Scientist: The binder covers a mostly helical surface of Group-specific protein from Bacillales, where charged side chains lie among hydrophobic ones.

The target sequence is: MFNFLKRKKLIKDNLKGMATLMYRDVSEDTWDKENLTKRNLDFSIESIRIIDMYVKRLMNTEKGIELLNNHFDNFVVRIGAYIGEVIKNNINQDIYWYEFDSVYVYSSALEEIHGSEKPYSLLYSKKRDIVILPLLETKHLLEGNSRYSNFLTYVEEMIKKNS

The starting minibinder, 91 residues long, is: MFYYSDDPEFQAKLEEALFLTSEAIYDLKKSGDKEINEELVDKILEIFLKLSDEEIELAQGKISEFFLKNKEKRRALRKIFDVVMKKLKEQ

The predicted pose of the binder on its target:
């Protein structure tokens, strides 16, 4: 009889601050300094090409792989927040960041994602019951376990499918 | 990605802001999420008033990232930063 349905309330999150770390907290690497800039990472769809180039560079070097492994969760959140902001900006204004648990008990769209390893904050539209999981897909892309070939393809599909 | 700043003045401000924020989180949680410690908020504000807009954005990002794995503290942090940033805009 008692269940969590009596307490369901969407809990908003805000990942913009972590997205901006992509150009605010940049290494001394020459390519990083020249390309991971506020001007280039302007939250446009085209800027995702820079994310794809950056990740490719990380994965193609031993130092890059070591850095990725040592800071994996930070990469997932920063990149996931950035691409999520791009998706959010290109869908109508009724999509927002929310805590996973608050959407899970509110929307049937997440009932099939039980036992999730990392219940990351996500993009949700209450009006359309649309769930987009940019952090989880970033994790899959960085692990080589995504059905998408790259970040740009994923972002374009999320915008196309949910516009 | 993970930039280390050679600006020891900024690093000192960031570390102080992180400390004060951690104390504000503790106080908020101790109150059952009911009372924000306004004295600590004002001290965090004093630090942010000495920072550029870019440095504030960086500081907020780094502090938020520090608490990445603790959902309860991240919720508290959002409440604290909402108040700090509102007061900052009122200056």
């Amino acid at each position: 009889m008692f269940n969590f349905l009596k307490r369901k309330k969407l809990i908003k999150d805000n990942l913009k601050g972590m997205a901006t770390l992509m150009y605010r907290d940049v290494s001394e690497d020459t390519w990083d300094k020249e390309n991971l800039t506020k001007r280039n990472l302007d939250f446009s769809i085209e800027s995702i090409r820079i994310i794809d180039m950056y990740v490719k560079r990380l994965m193609n070097t031993e130092k890059g792989i070591e850095l990725l492994n040592n800071h994996f969760d930070n990469f997932v959140v920063r990149i996931g927040a950035y691409i999520g902001e791009v998706i959010k900006n290109n869908i109508n204004q009724d999509i927002y960041w929310y805590e996973f648990d608050s959407v899970y008990v509110y929307s049937s769209a997440l009932e099939e994602i039980h036992g999730s390893e990392k219940p990351y904050s996500l993009l949700y539209s209450k009006k359309r019951d649309i769930v987009i999981l940019p952090l989880l897909e970033t994790k899959h892309l960085l692990e080589g376990n995504s059905r998408y070939s790259n970040f740009l393809t994923y972002v374009e599909e999320m915008i196309k499918k949910n516009s | 990605m993970f930039y280390y700043s050679d600006d020891p003045e900024f690093q000192a401000k960031l570390e102080e802001a992180l400390f004060l924020t951690s104390e504000a989180i503790y106080d908020l949680k101790k109150s059952g999420d009911k009372e924000i410690n306004e004295e600590l908020v004002d001290k965090i504000l004093e630090i942010f008033l000495k920072l550029s807009d870019e440095e504030i954005e960086l500081a907020q990002g780094k502090i938020s990232e520090f608490f990445l794995k603790n959902k309860e503290k991240r919720r508290a942090l959002r409440k604290i930063f909402d108040v700090v940033m509102k007061k900052l805009k009122e200056q």

Colleague: All the structures and binding outcomes here are computed, not measured.

Scientist: What happens when the binder takes F to N at position 2 and Q to K at position 11?

Colleague: Predicted affinity is about the same, so the starting design remains the incumbent. F2, in the binder's opening loop, rests against target H71, N74, F75 and R78. N2 makes no lasting contact, and binder M1 loses target M22 and Y54. Position 11, in helix 1, has no stable contact either way. The contacts don't explain why these losses cost so little.

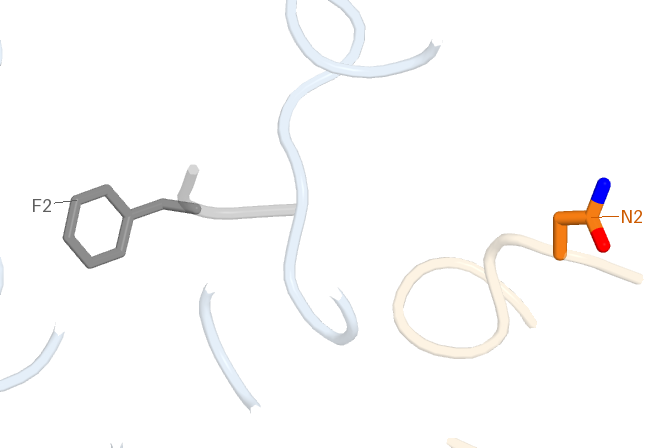
F to N at position 2, with no target residue near enough to draw; close-ups show old side chains in gray, new ones in orange and target residues in blue. In every panel, a dashed line is a polar contact in that particular model; the text counts only contacts that most of the models share.

Scientist: And F to S at position 2, with L to W at position 58?

Colleague: Predicted affinity is far lower, with no reliable binding pose. The variant replaces both the F2 ring and L58, which sits in helix 3 against target R24 and D25. Since losing F2 can be tolerated, the bulky tryptophan is a suspect, but the mutations aren't separated.

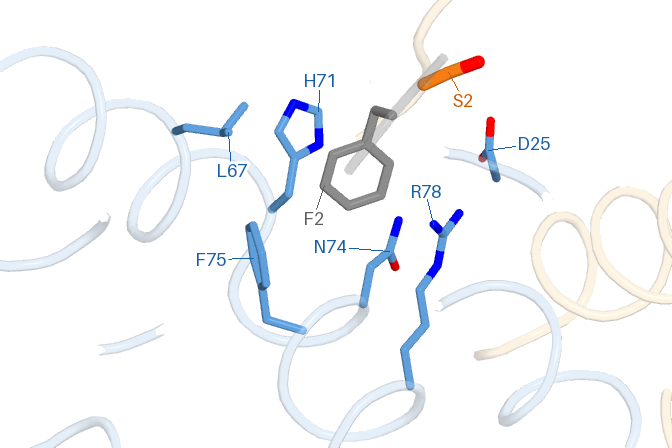
F to S at position 2, overlaid on the incumbent's pose near target H71, N74, F75 and R78.

Scientist: What about E to R at position 65 and L to K at position 68?

Colleague: That pair is predicted to be very harmful, and the binder's placement becomes uncertain. In the incumbent, E65 in helix 3 forms a salt bridge with target R78, while loop residue L68 covers target M18, D73 and V77. The mutations probably bring like charges together and put a charge on a largely hydrophobic patch.

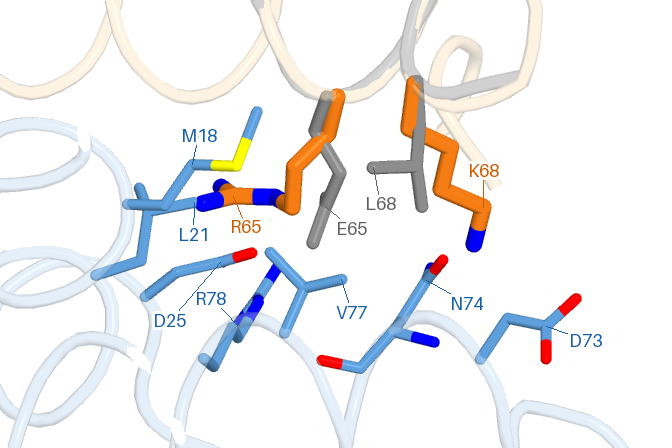
E to R at position 65 and L to K at position 68, overlaid on the incumbent's pose near target M18, V77 and R78.

Scientist: Suppose it's E to W at position 65, with K to N at position 71?

Colleague: Predicted affinity is much lower, and no dependable pose emerges. Neutral replacements cannot keep the salt bridges from E65 to target R78 and from K71, in helix 4, to target D101. Tryptophan may also crowd target L21 and N74, though either mutation could contribute.

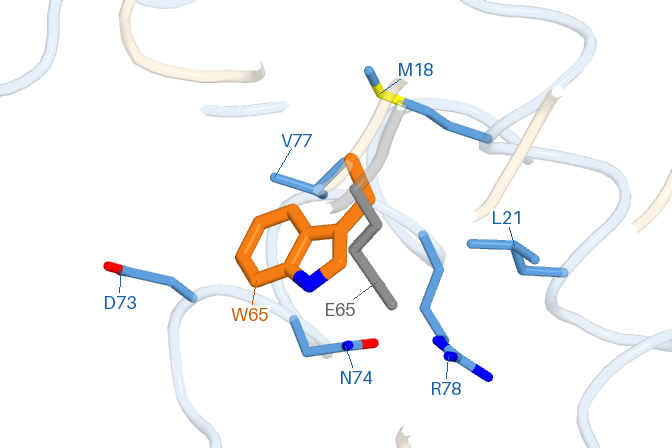
E to W at position 65, with target L21, N74 and R78.

Scientist: How do E to Y at position 57 and L to Y at position 58 fare?

Colleague: Together they are predicted to be harmful. E57, in helix 3, has a salt bridge to target R24, which Y57 only grazes. Y58 keeps target R24 and D25 and adds L21, which binder E65 loses. Binder E54 gains salt bridges to target R24 and K38, apparently without making up the loss.

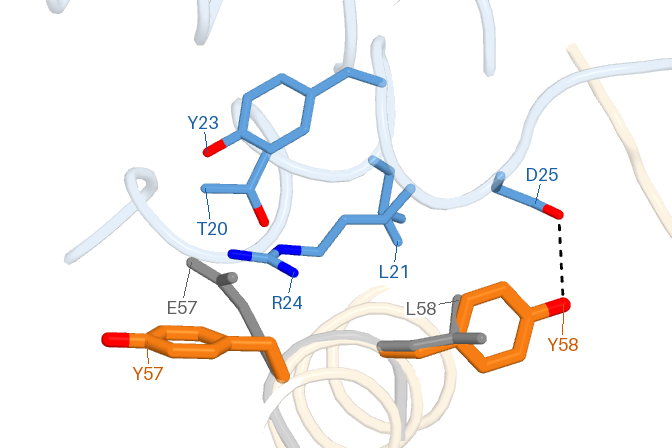
E to Y at position 57 and L to Y at position 58, with target L21, R24 and D25.

Scientist: And L to H at position 58?

Colleague: Predicted affinity is higher, and this variant becomes the incumbent. H58 stays against target R24 but gives up D25. Binder S64 and E65 now reach target M18, while binder M1 loses target M22 and R78. A compact polar ring may suit these charged surroundings better than leucine does.

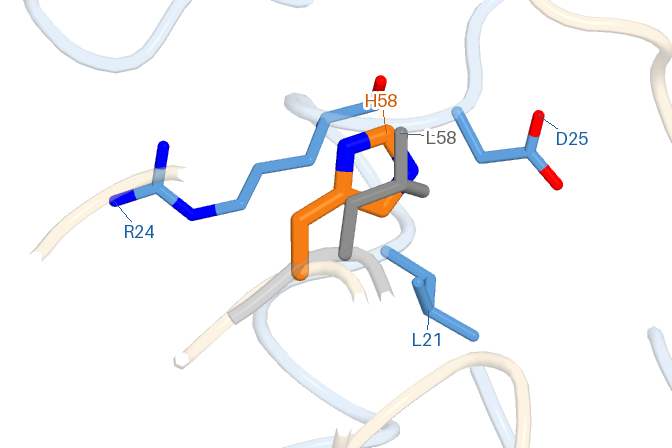
L to H at position 58, with target L21, R24 and D25.

Scientist: What does E to L at position 57 do?

Colleague: It lowers predicted affinity. E57 lies against target T20 and pairs with R24, whereas leucine merely brushes target K16, G17 and T20. The lost charge pair is the likely cost.

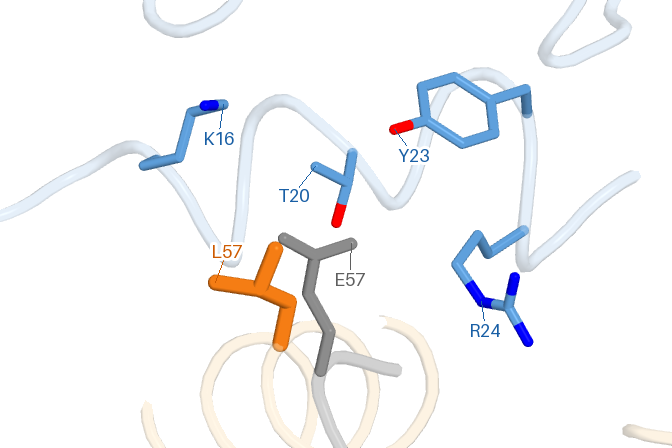
E to L at position 57, with target K16, T20 and R24.

Scientist: How about H to W at position 58?

Colleague: The mutation is predicted to be harmful. Both rings contact target R24. Elsewhere, binder M1 regains target R78 and binder F2 loses target F75. These shifts explain little, though the larger, less polar ring may fit less well.

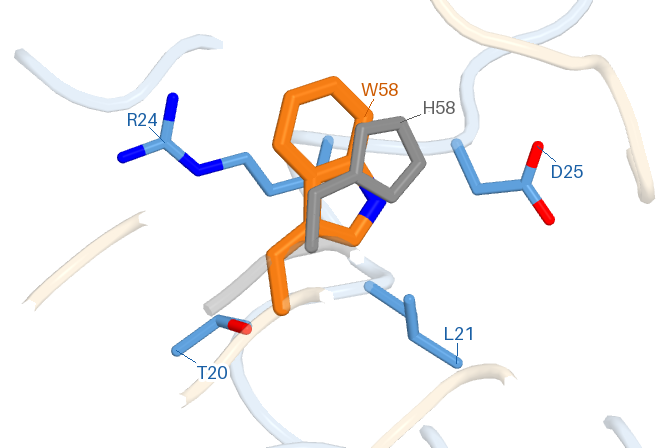
H to W at position 58, with target T20, L21, R24 and D25.

Scientist: And Y to F at position 3?

Colleague: It is predicted to be harmless, and the incumbent stays. Y3, in the opening loop, lies against target D25 and S27, while F3 only skims D25. The hydroxyl seems to contribute little.

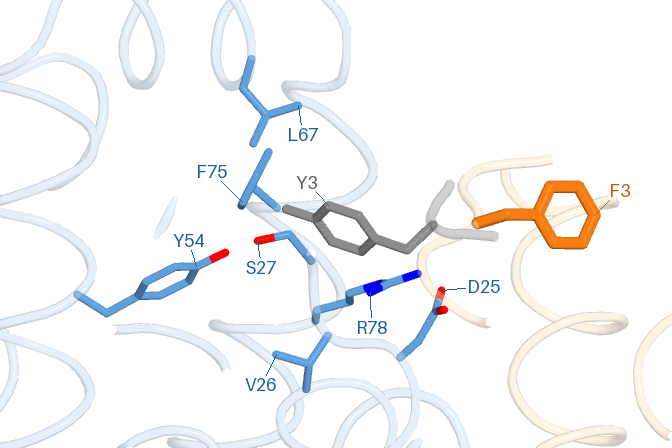
Y to F at position 3, with target D25, V26 and S27.

Scientist: What comes of D to E at position 6 with E to R at position 57?

Colleague: Predicted affinity is far lower, and the binder cannot be placed reliably. Loop residue D6 sits near the like-charged target E28, and glutamate keeps that charge. R57 reverses the charge facing target R24, so repulsion there is the likelier cause, although it isn't isolated.

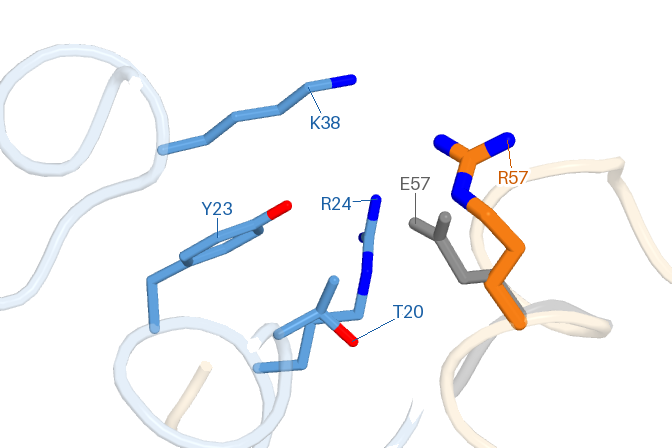
E to R at position 57, overlaid on the incumbent's pose near target T20, R24 and K38.

Scientist: What about E to D at position 55 with K to N at position 71?

Colleague: The pair is predicted to be helpful, and both mutations join the incumbent. Position 55, in helix 3, has no persistent target contact before or after. N71 still lies against target E99 but lacks lysine's salt bridge to D101. Binder H58 gains target D25 and binder R75 gains target I11, while binder S64 and L68 lose target M18 and D73, respectively. Neither mutation can take sole credit, but the result suggests W65 is the trouble in the earlier variant containing N71.

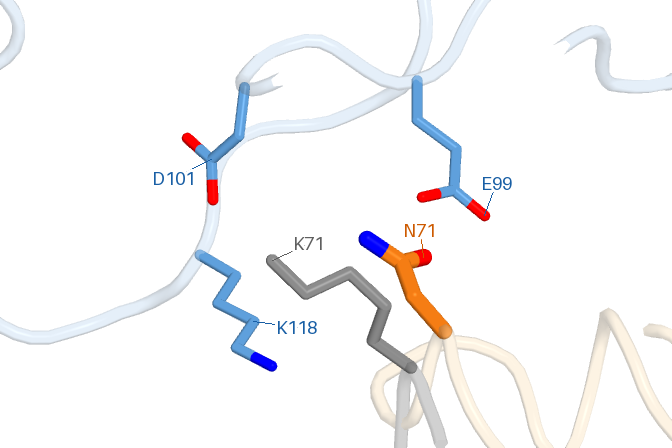
K to N at position 71, with target E99, D101 and K118.

Scientist: And Y to E at position 4, with A to K at position 12?

Colleague: They are predicted to be strongly harmful, leaving no trustworthy pose. Neither Y4 in the opening loop nor A12 in helix 1 consistently touches the target, so contacts don't explain it. The new charges might disturb the binder's own fold.

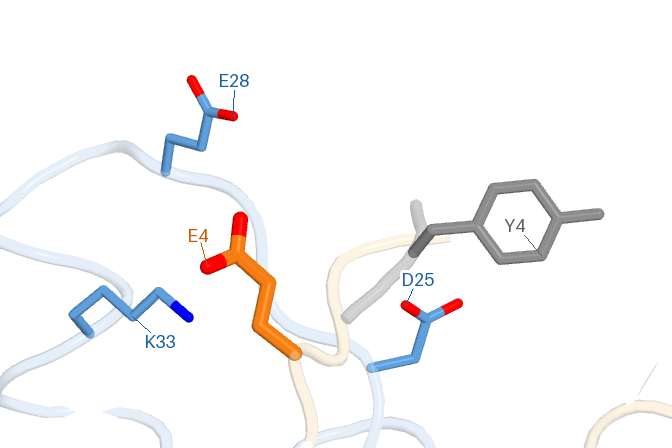
Y to E at position 4, overlaid on the incumbent's pose near target D25, E28 and K33.

Scientist: How does H to I at position 58 fare?

Colleague: Predicted affinity is much lower. In this incumbent, H58 touches target R24 and D25 and hydrogen-bonds to the R24 backbone. Isoleucine's side chain cannot make that bond and keeps only the packing against R24. Binder E54, E57 and K62 also lose their packing against target R24, T20 and L21, respectively, suggesting that histidine helps seat helix 3.

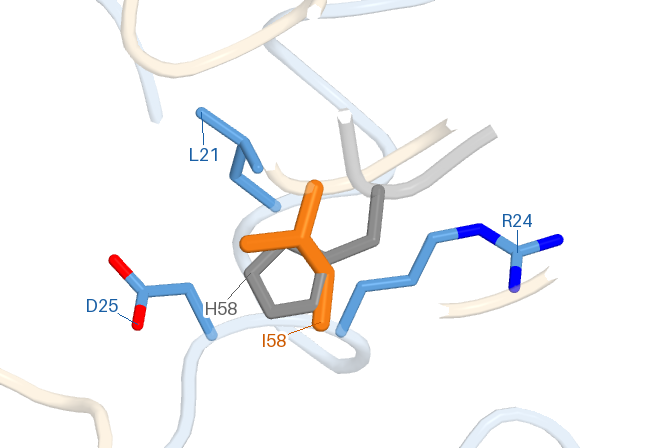
H to I at position 58, with target L21, R24 and D25.

Scientist: What of K to H at position 69?

Colleague: Predicted affinity is essentially unchanged, so K69 stays. This loop position trades a salt bridge with target D73 for a hydrogen bond and packing, and binder L68 also regains D73. The exchanges may roughly balance.

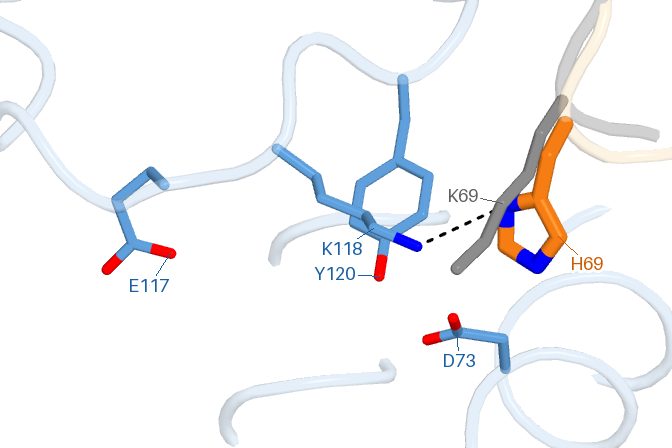
K to H at position 69, with target D73, E117, K118 and Y120.

Scientist: And E to K at position 35?

Colleague: The mutation is predicted to be harmless, but isn't carried forward. Neither side chain in this loop holds a target contact, which probably makes the charge reversal tolerable. Elsewhere, binder K69 gains packing against target D73, and binder L68 loses target V77.

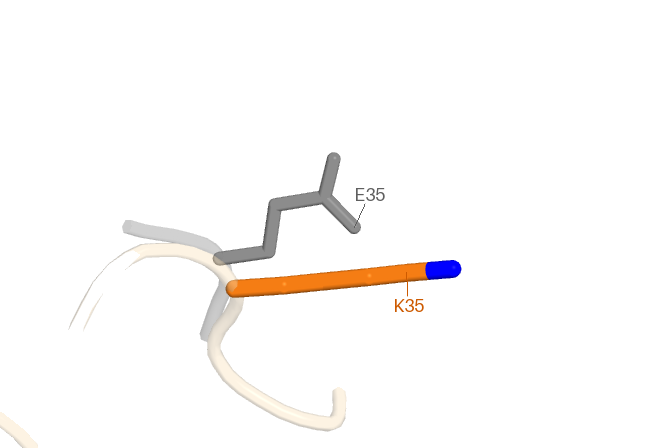
E to K at position 35, with no target residue near enough to draw.

Scientist: Which design is best overall?

Colleague: The one with L to H at position 58, E to D at position 55 and K to N at position 71. Its predicted affinity is far higher than the starting design's, and its interface is modelled with confidence.

Its sequence is: MFYYSDDPEFQAKLEEALFLTSEAIYDLKKSGDKEINEELVDKILEIFLKLSDEDIEHAQGKISEFFLKNNEKRRALRKIFDVVMKKLKEQ

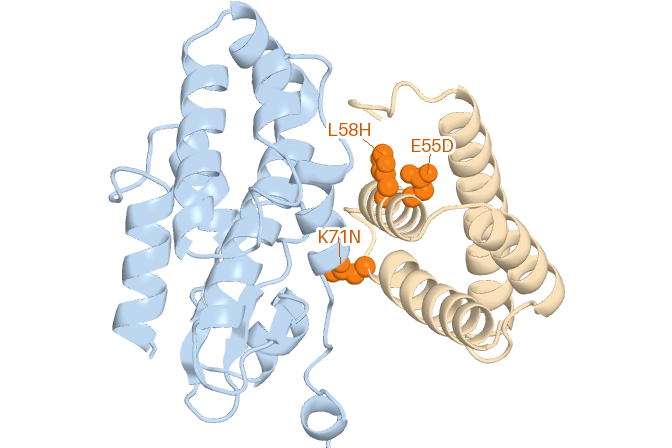
The final complex, with the target pale blue, the binder pale orange and the side chains that differ from the start as orange spheres.

Scientist: So what does this target want from a binder?

Colleague: The predictions favor a helix that meets target R24 with an acid at position 57 and a compact, hydrogen-bonding histidine at 58. Evidence from paired mutations also favors an acid at 65 facing target R78 and a hydrophobic residue at 68 over target M18 and V77. At 69, either lysine or histidine suits target D73, and N71 is favored alongside D55.

In the model, binder K62 pairs with target D25, binder R74 and R78 with target D13, and binder R75 with target E99, though no variant tests these basic residues. The F2 ring and Y3 hydroxyl appear dispensable.

The predictions argue against removing or reversing the charge at 57, placing hydrophobic or bulky residues at 58, making 65 and 68 both positive, or putting E4 and K12 together in the binder.